Biochemist: How does the starting design sit on its target, a protein with a HicB-like antitoxin domain? The binder is a 94-residue minibinder.

Target: MQFTVRLEESEEGGYTAQCLELPAAISEGDTKEEALENIKEAIQLVLEVTREQSQVLGEVTKVDVPIA

Starting design: STREILSIGIARLTALANKLKKETAGESPEVEKAVEHFKKALVILDKYVKNATGPDALSDSTLVLAYQVTIRNAQRNIGKHPTGRRLLDDHLNQ

The predicted pose of the binder on its target:
Amino acid sequence: MQFTVRLEESEEGGYTAQCLELPAAISEGDTKEEALENIKEAIQLVLEVTREQSQVLGEVTKVDVPIA
Amino acid sequence: STREILSIGIARLTALANKLKKETAGESPEVEKAVEHFKKALVILDKYVKNATGPDALSDSTLVLAYQVTIRNAQRNIGKHPTGRRLLDDHLNQ
């Protein structure tokens, strides 16, 4: 599964990354490669925490959303 | 307000990160890097909490989730180390 990531160069050097689809996933790194690797972990953790918080009574299902 | 609660929590976590840096110094490069990453993540999160009106402002619910993820990342990467796990557990159980 792919995600869209915004990279910004920090004034102090290095990079900040943020996932556009999951804006709570934010990371940093001294290089672009480091920031992109760290955002993968941030995305995984957002999904894990979100799943834990959605453990409520009821049926869980998936839907396919056609986006151009 | 949510942002005031987050600001207090970030300040407490920043104090924890400084204590972690002192208590894990010299133990391993891996844990030292994880603690430095935690410190940098808290600085970034604090900037987002303070940016209530800018074009990049995040919702309160997004900020709460980012705060929770920052803690989970620290638990995963610093908590691998016995000293790190003890300090994190002590702080989070208060």

Structural biologist: The structures and binding changes here are all computer predictions, not lab measurements. The binder rests mainly on its second and third helices. Helix 2 lies against the target strand carrying I26 and E28. Helix 3 runs from the target's loop at P23 and A24 along a target helix bearing L45, V46 and V49, with several glutamates nearby.

Biochemist: The first step is R72→P. What does that arginine touch?

Structural biologist: From binder helix 3, it leans on target L45 and forms a salt bridge with target E52. The predicted effect is strongly negative, so the starting design remains the baseline. The variant cannot be placed reliably, leaving its contacts unknown. Proline lacks the backbone NH that a helix needs, so it probably distorts this helix besides removing the arginine's interactions.

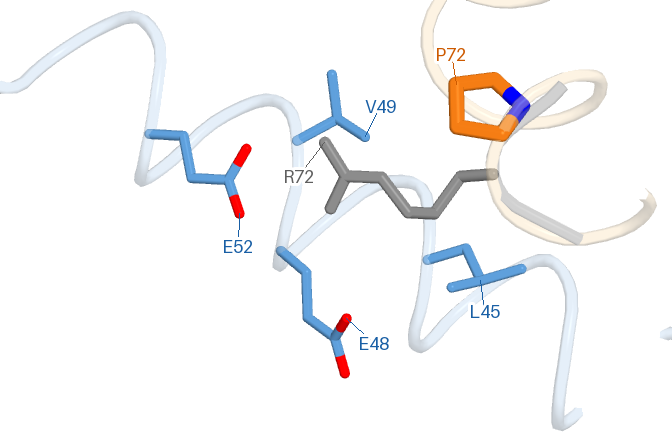
R72→P laid onto the earlier design's pose, with the old side chain gray, the new one orange, and target L45, E48, V49 and E52 blue. Only one of the repeated predictions is pictured each time, with dashes for its possible hydrogen bonds; the text counts only contacts that most of the models share.

Biochemist: What about Q68→K, a turn earlier in that helix?

Structural biologist: The glutamine hydrogen-bonds to target Q53. Predicted binding is about the same, and the mutation is not kept. Lysine only grazes target V49 and Q53, and binder R72 comes off target L45, suggesting that neither lost contact is essential.

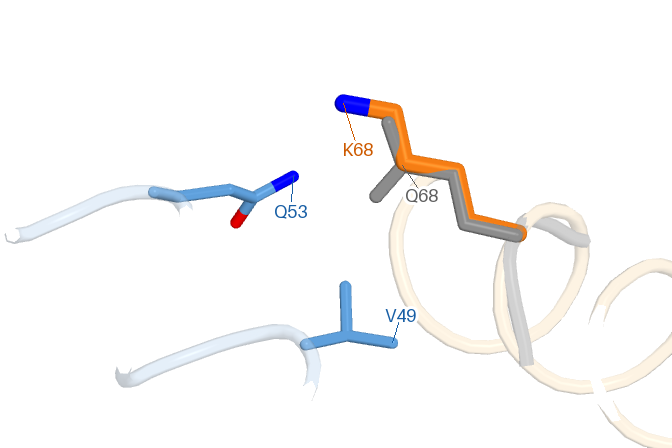
Q68→K beside target V49 and Q53.

Biochemist: And K33→R, in helix 2?

Structural biologist: That lysine forms a salt bridge with target E34. The predicted effect is neutral, so the baseline stands. Arginine keeps the charge but finds no stable partner, which implies that this bridge contributes little.

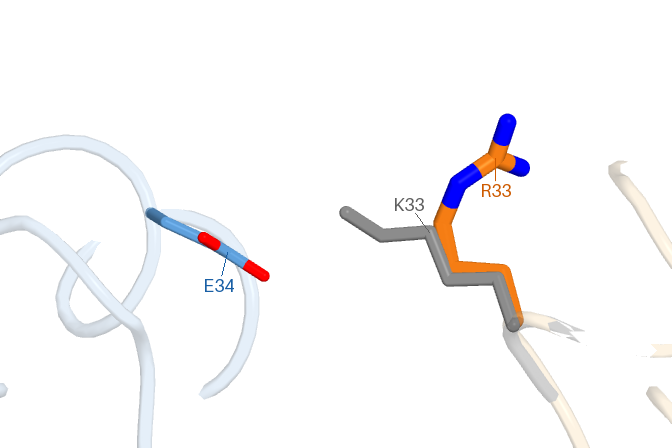
K33→R near target E34.

Biochemist: How does N73→T fare?

Structural biologist: This helix 3 asparagine hydrogen-bonds to target E41 and rests against target L45. There is no appreciable predicted gain or loss, and asparagine stays. Threonine hardly reaches either partner, while binder R72 picks up target V49. The asparagine's contacts appear dispensable.

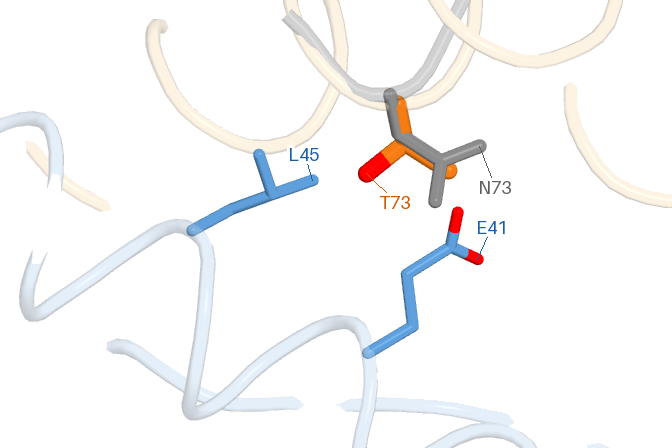
N73→T with target E41 and L45.

Biochemist: What happens with A66→T?

Structural biologist: The alanine, in helix 3, sits against A24 in the target's loop. The mutation is predicted to strengthen binding, and this variant becomes the baseline. Threonine preserves the packing and adds a hydrogen bond to the backbone of target A24. Elsewhere, binder K47 gains a salt bridge with target E12. The likely advantage is a compact side chain that fits against the loop while offering its backbone a hydroxyl partner.

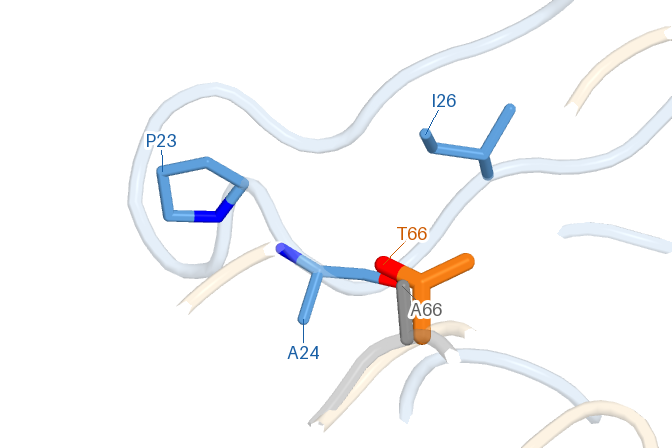
A66→T beside target P23, A24 and I26.

Biochemist: With T66 in the binder, what does N73→I do?

Structural biologist: It replaces the same asparagine that contacts target E41 and L45. Predicted binding holds level, and the mutation is set aside. Isoleucine nestles against target E41, A42 and L45. Binder R72 gains contact with target V49, and binder R76 switches its salt bridge from target E48 to E41. Since threonine is tolerated too, this position seems fairly permissive.

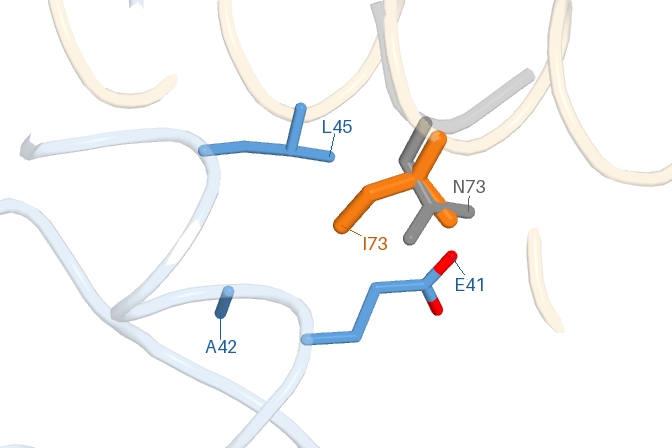
N73→I among target E41, A42 and L45.

Biochemist: What about Y48→F?

Structural biologist: The tyrosine, in helix 2, lies against target I26. The prediction hardly moves, so tyrosine remains. Phenylalanine makes the same contact, suggesting that the hydroxyl adds little at this nonpolar spot.

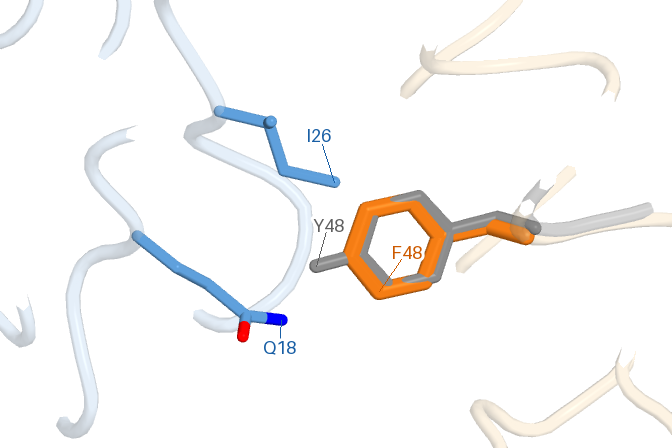
Y48→F near target Q18 and I26.

Biochemist: And A41→L?

Structural biologist: This helix 2 alanine has no consistent contact with the target. The result is a predicted gain, and L41 joins T66 in the baseline. Leucine reaches target S27, probably filling space over the strand that a methyl group leaves open. Binder H37 also gains a hydrogen bond to target S27, while binder N73 loses its packing against target L45.

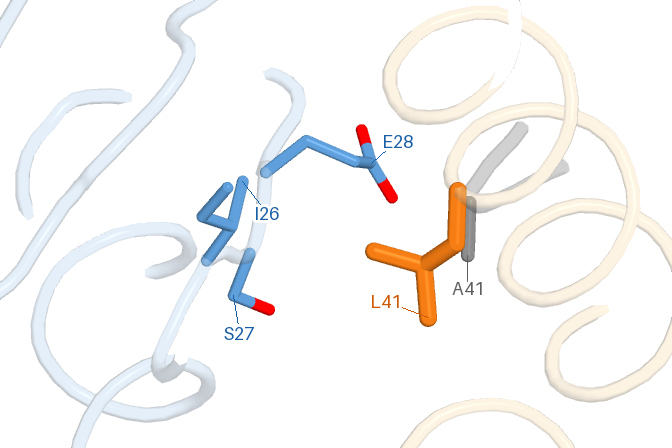
A41→L beside target I26, S27 and E28.

Biochemist: What does R72→K do in helix 3?

Structural biologist: The arginine still contacts target L45 and pairs with target E52. Predicted binding is essentially unchanged, as is the baseline. Lysine keeps both interactions and also touches target V49. Unlike proline, it suits a helix and offers a long carbon chain with a positive tip, which may be all this site needs.

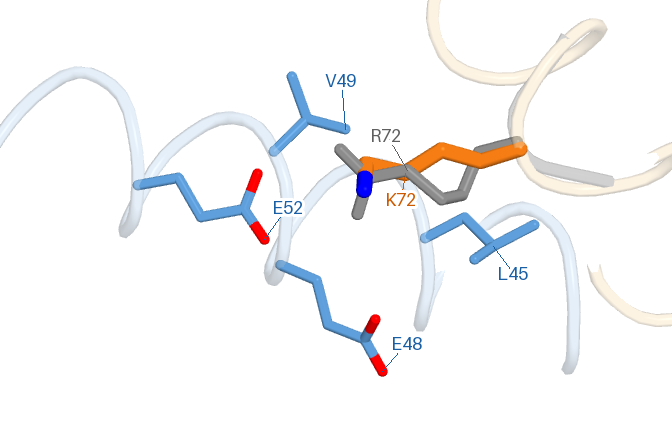
R72→K with target L45, E48, V49 and E52.

Biochemist: How about Y48→L?

Structural biologist: That removes the helix 2 ring resting on target I26. The predicted effect is neutral, and leucine is not adopted. It only brushes target I26, so even the ring appears optional. The hydrogen bond from binder H37 to target S27 also disappears, hinting that binder L41 helps through its own packing more than through that bond.

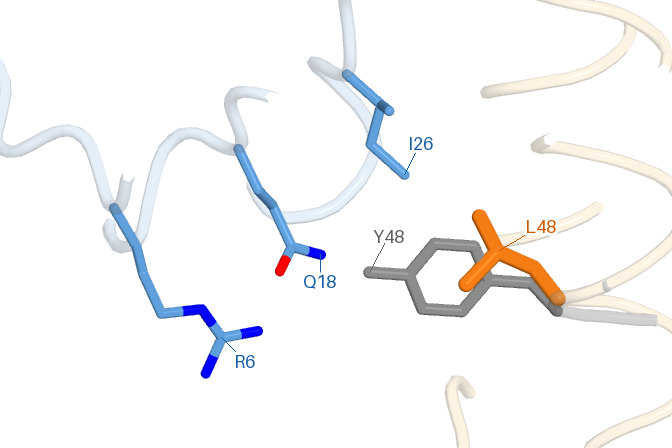
Y48→L near target R6, Q18 and I26.

Biochemist: What comes of V69→N?

Structural biologist: This helix 3 valine is tucked against target L45 and V46. The predicted loss is large, so the baseline keeps valine. Asparagine still touches both and adds hydrogen bonds to the backbone of target A42 and V46. Binder R72 gains target V49, and binder H37 loses its bond to target S27. Burying an amide in this hydrophobic patch probably costs more in lost hydration than the new hydrogen bonds repay.

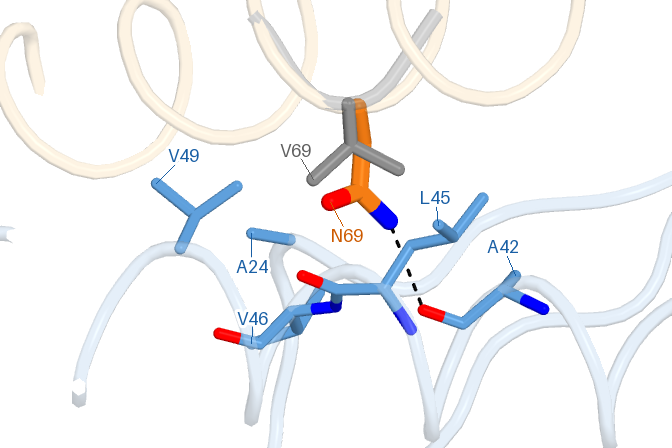
V69→N among target A24, A42, L45, V46 and V49.

Biochemist: And the charge reversal R76→E?

Structural biologist: The arginine reaches from helix 3 to form a salt bridge with target E48. Binding is predicted to stay about the same, and the baseline holds. Glutamate puts a negative charge near target E48, and binder H37 again loses its bond to target S27. The contacts don't explain why this is tolerated, though water may screen the repulsion.

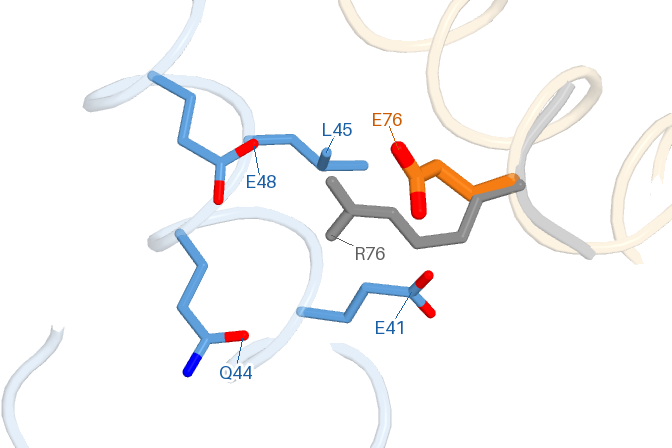
R76→E with target E41, Q44, L45 and E48.

Biochemist: What about R76→Q at the same position?

Structural biologist: This also removes the bridge to target E48. The predicted effect is negligible, and arginine stays. Glutamine hydrogen-bonds to target E41, binder R72 gains target V49, and binder H37 lets go of target S27. Positive, negative and neutral side chains fare alike, so charge seems unimportant here.

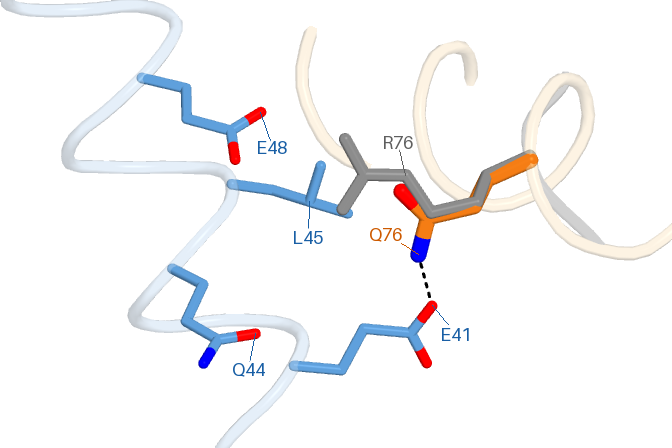
R76→Q with target E41, Q44, L45 and E48.

Biochemist: How does I44→S turn out?

Structural biologist: The isoleucine, in helix 2, covers T16 and E28 on the target's strands. The mutation is predicted to weaken binding greatly and is dropped. Serine makes only glancing contact with target I26. The bond from binder H37 to target S27 goes too, but neutral steps also lose it. The likelier cause is that a small polar side chain cannot replace isoleucine's nonpolar bulk against the strands.

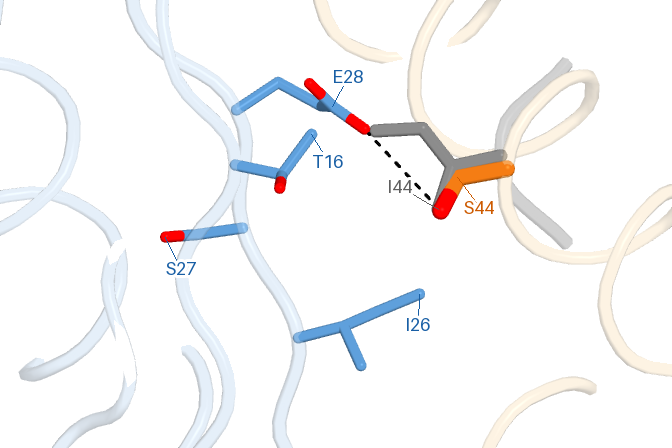
I44→S near target T16, I26, S27 and E28.

Biochemist: And K40→R, a turn away?

Structural biologist: The lysine lies along target E28 and pairs with target D30. Predicted binding is similar, so lysine is retained. Arginine keeps those contacts and adds a salt bridge to target E28, while binder H37 loses its bond to target S27. An extra charge pair apparently brings no net benefit.

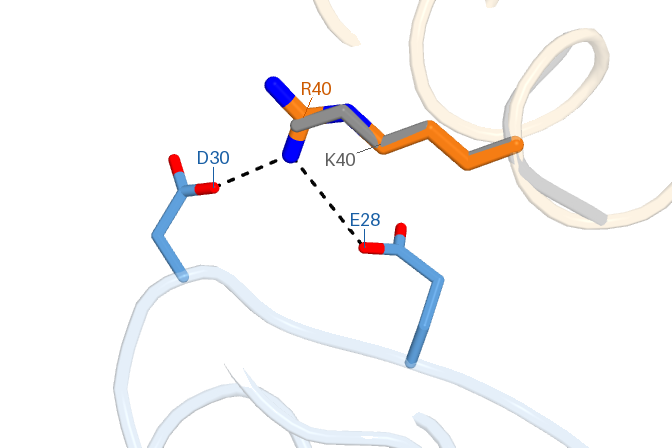
K40→R beside target E28 and D30.

Biochemist: What does Q68→K do on the present baseline?

Structural biologist: The helix 3 glutamine still hydrogen-bonds to target Q53. Once more the predicted effect is neutral, and the mutation is left out. This time both the lysine and binder V69 settle against target V49, and binder H37 loses its bond to target S27. The position seems to accept either side chain.

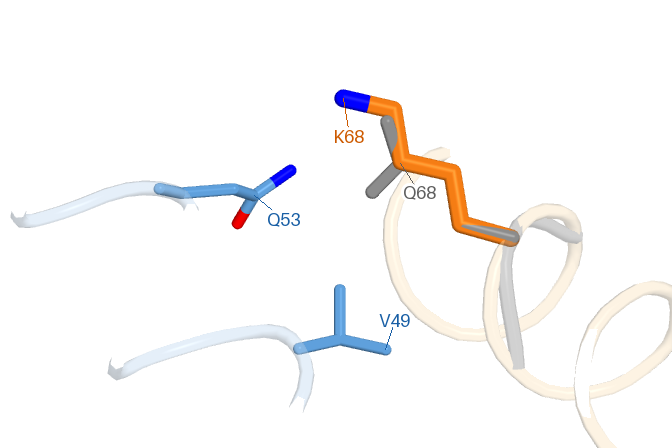
Q68→K with target V49 and Q53.

Biochemist: What about V31→A?

Structural biologist: This helix 2 valine makes no lasting contact with the target. No real change in binding is predicted, and valine remains. Alanine makes no contact either, consistent with a position outside the interface.

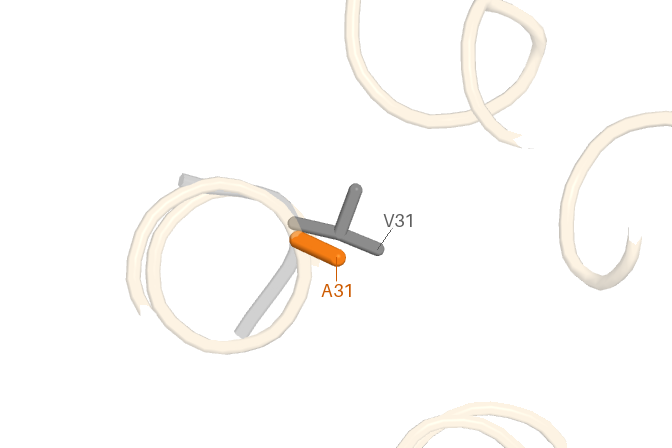
V31→A, with no target residue close enough to be drawn.

Biochemist: How does N77→H fare?

Structural biologist: The asparagine, in helix 3, hydrogen-bonds to target E41. The prediction is level with the baseline, which stays. Histidine keeps that bond and also presses against the glutamate. Binder R76 gains a salt bridge to target E41, while binder H37 loses its bond to target S27. Further contacts around this glutamate seem to add little.

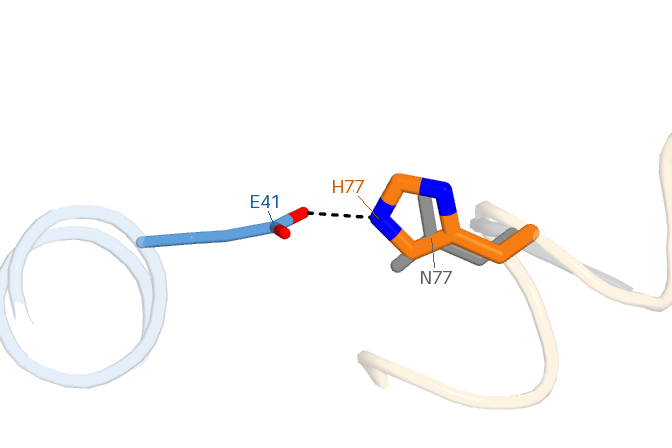
N77→H beside target E41.

Biochemist: And K47→Y?

Structural biologist: This helix 2 lysine forms the salt bridge with target E12 that appears alongside binder T66. Neither a gain nor a loss is predicted, and lysine stays. Tyrosine has no persistent target contact. The bridge therefore looks dispensable, which supports a local explanation for the predicted benefit of A66→T.

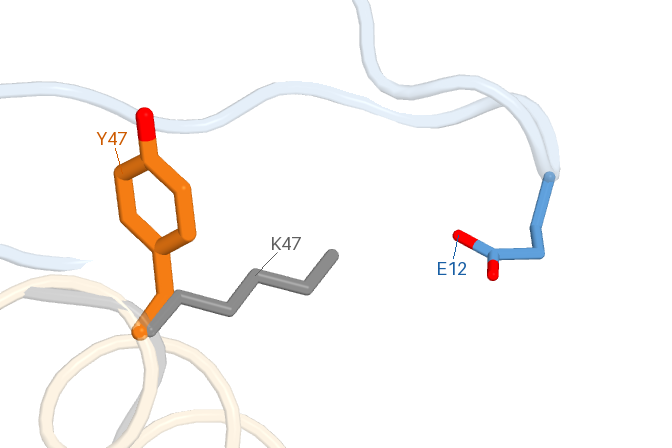
K47→Y near target E12.

Biochemist: Which design comes out best overall?

Structural biologist: The one carrying A41→L/A66→T. It shows a large predicted gain over the start, and its interface is modelled with confidence.

Final design: STREILSIGIARLTALANKLKKETAGESPEVEKAVEHFKKLLVILDKYVKNATGPDALSDSTLVLTYQVTIRNAQRNIGKHPTGRRLLDDHLNQ

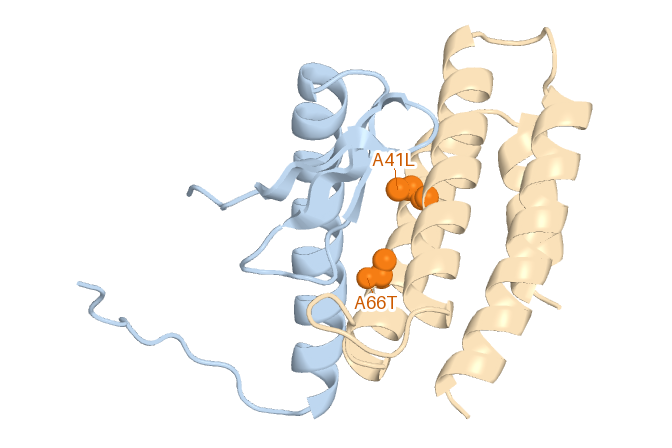
The whole final complex, with the target pale blue, the binder pale orange, and the side chains changed by A41→L/A66→T as orange spheres.

Biochemist: So what does this target want from a binder?

Structural biologist: The predictions favor close packing from both helices. On binder helix 2, that means substantial nonpolar side chains: I44 against target T16 and E28, and L41 against target S27. On binder helix 3, it means hydrophobic V69 against target L45 and V46, and compact T66 hydrogen-bonding to the backbone of target A24. At binder position 72, arginine and lysine serve about equally well.

Binder positions 33, 40, 47, 48, 68, 73, 76 and 77 tolerate the substitutions tried, though single mutations cannot show that their contacts could all go at once. Extra salt bridges bring no clear predicted benefit. The predictions argue against proline within the binder's helix at 72, a polar amide at 69, and a small polar residue at 44.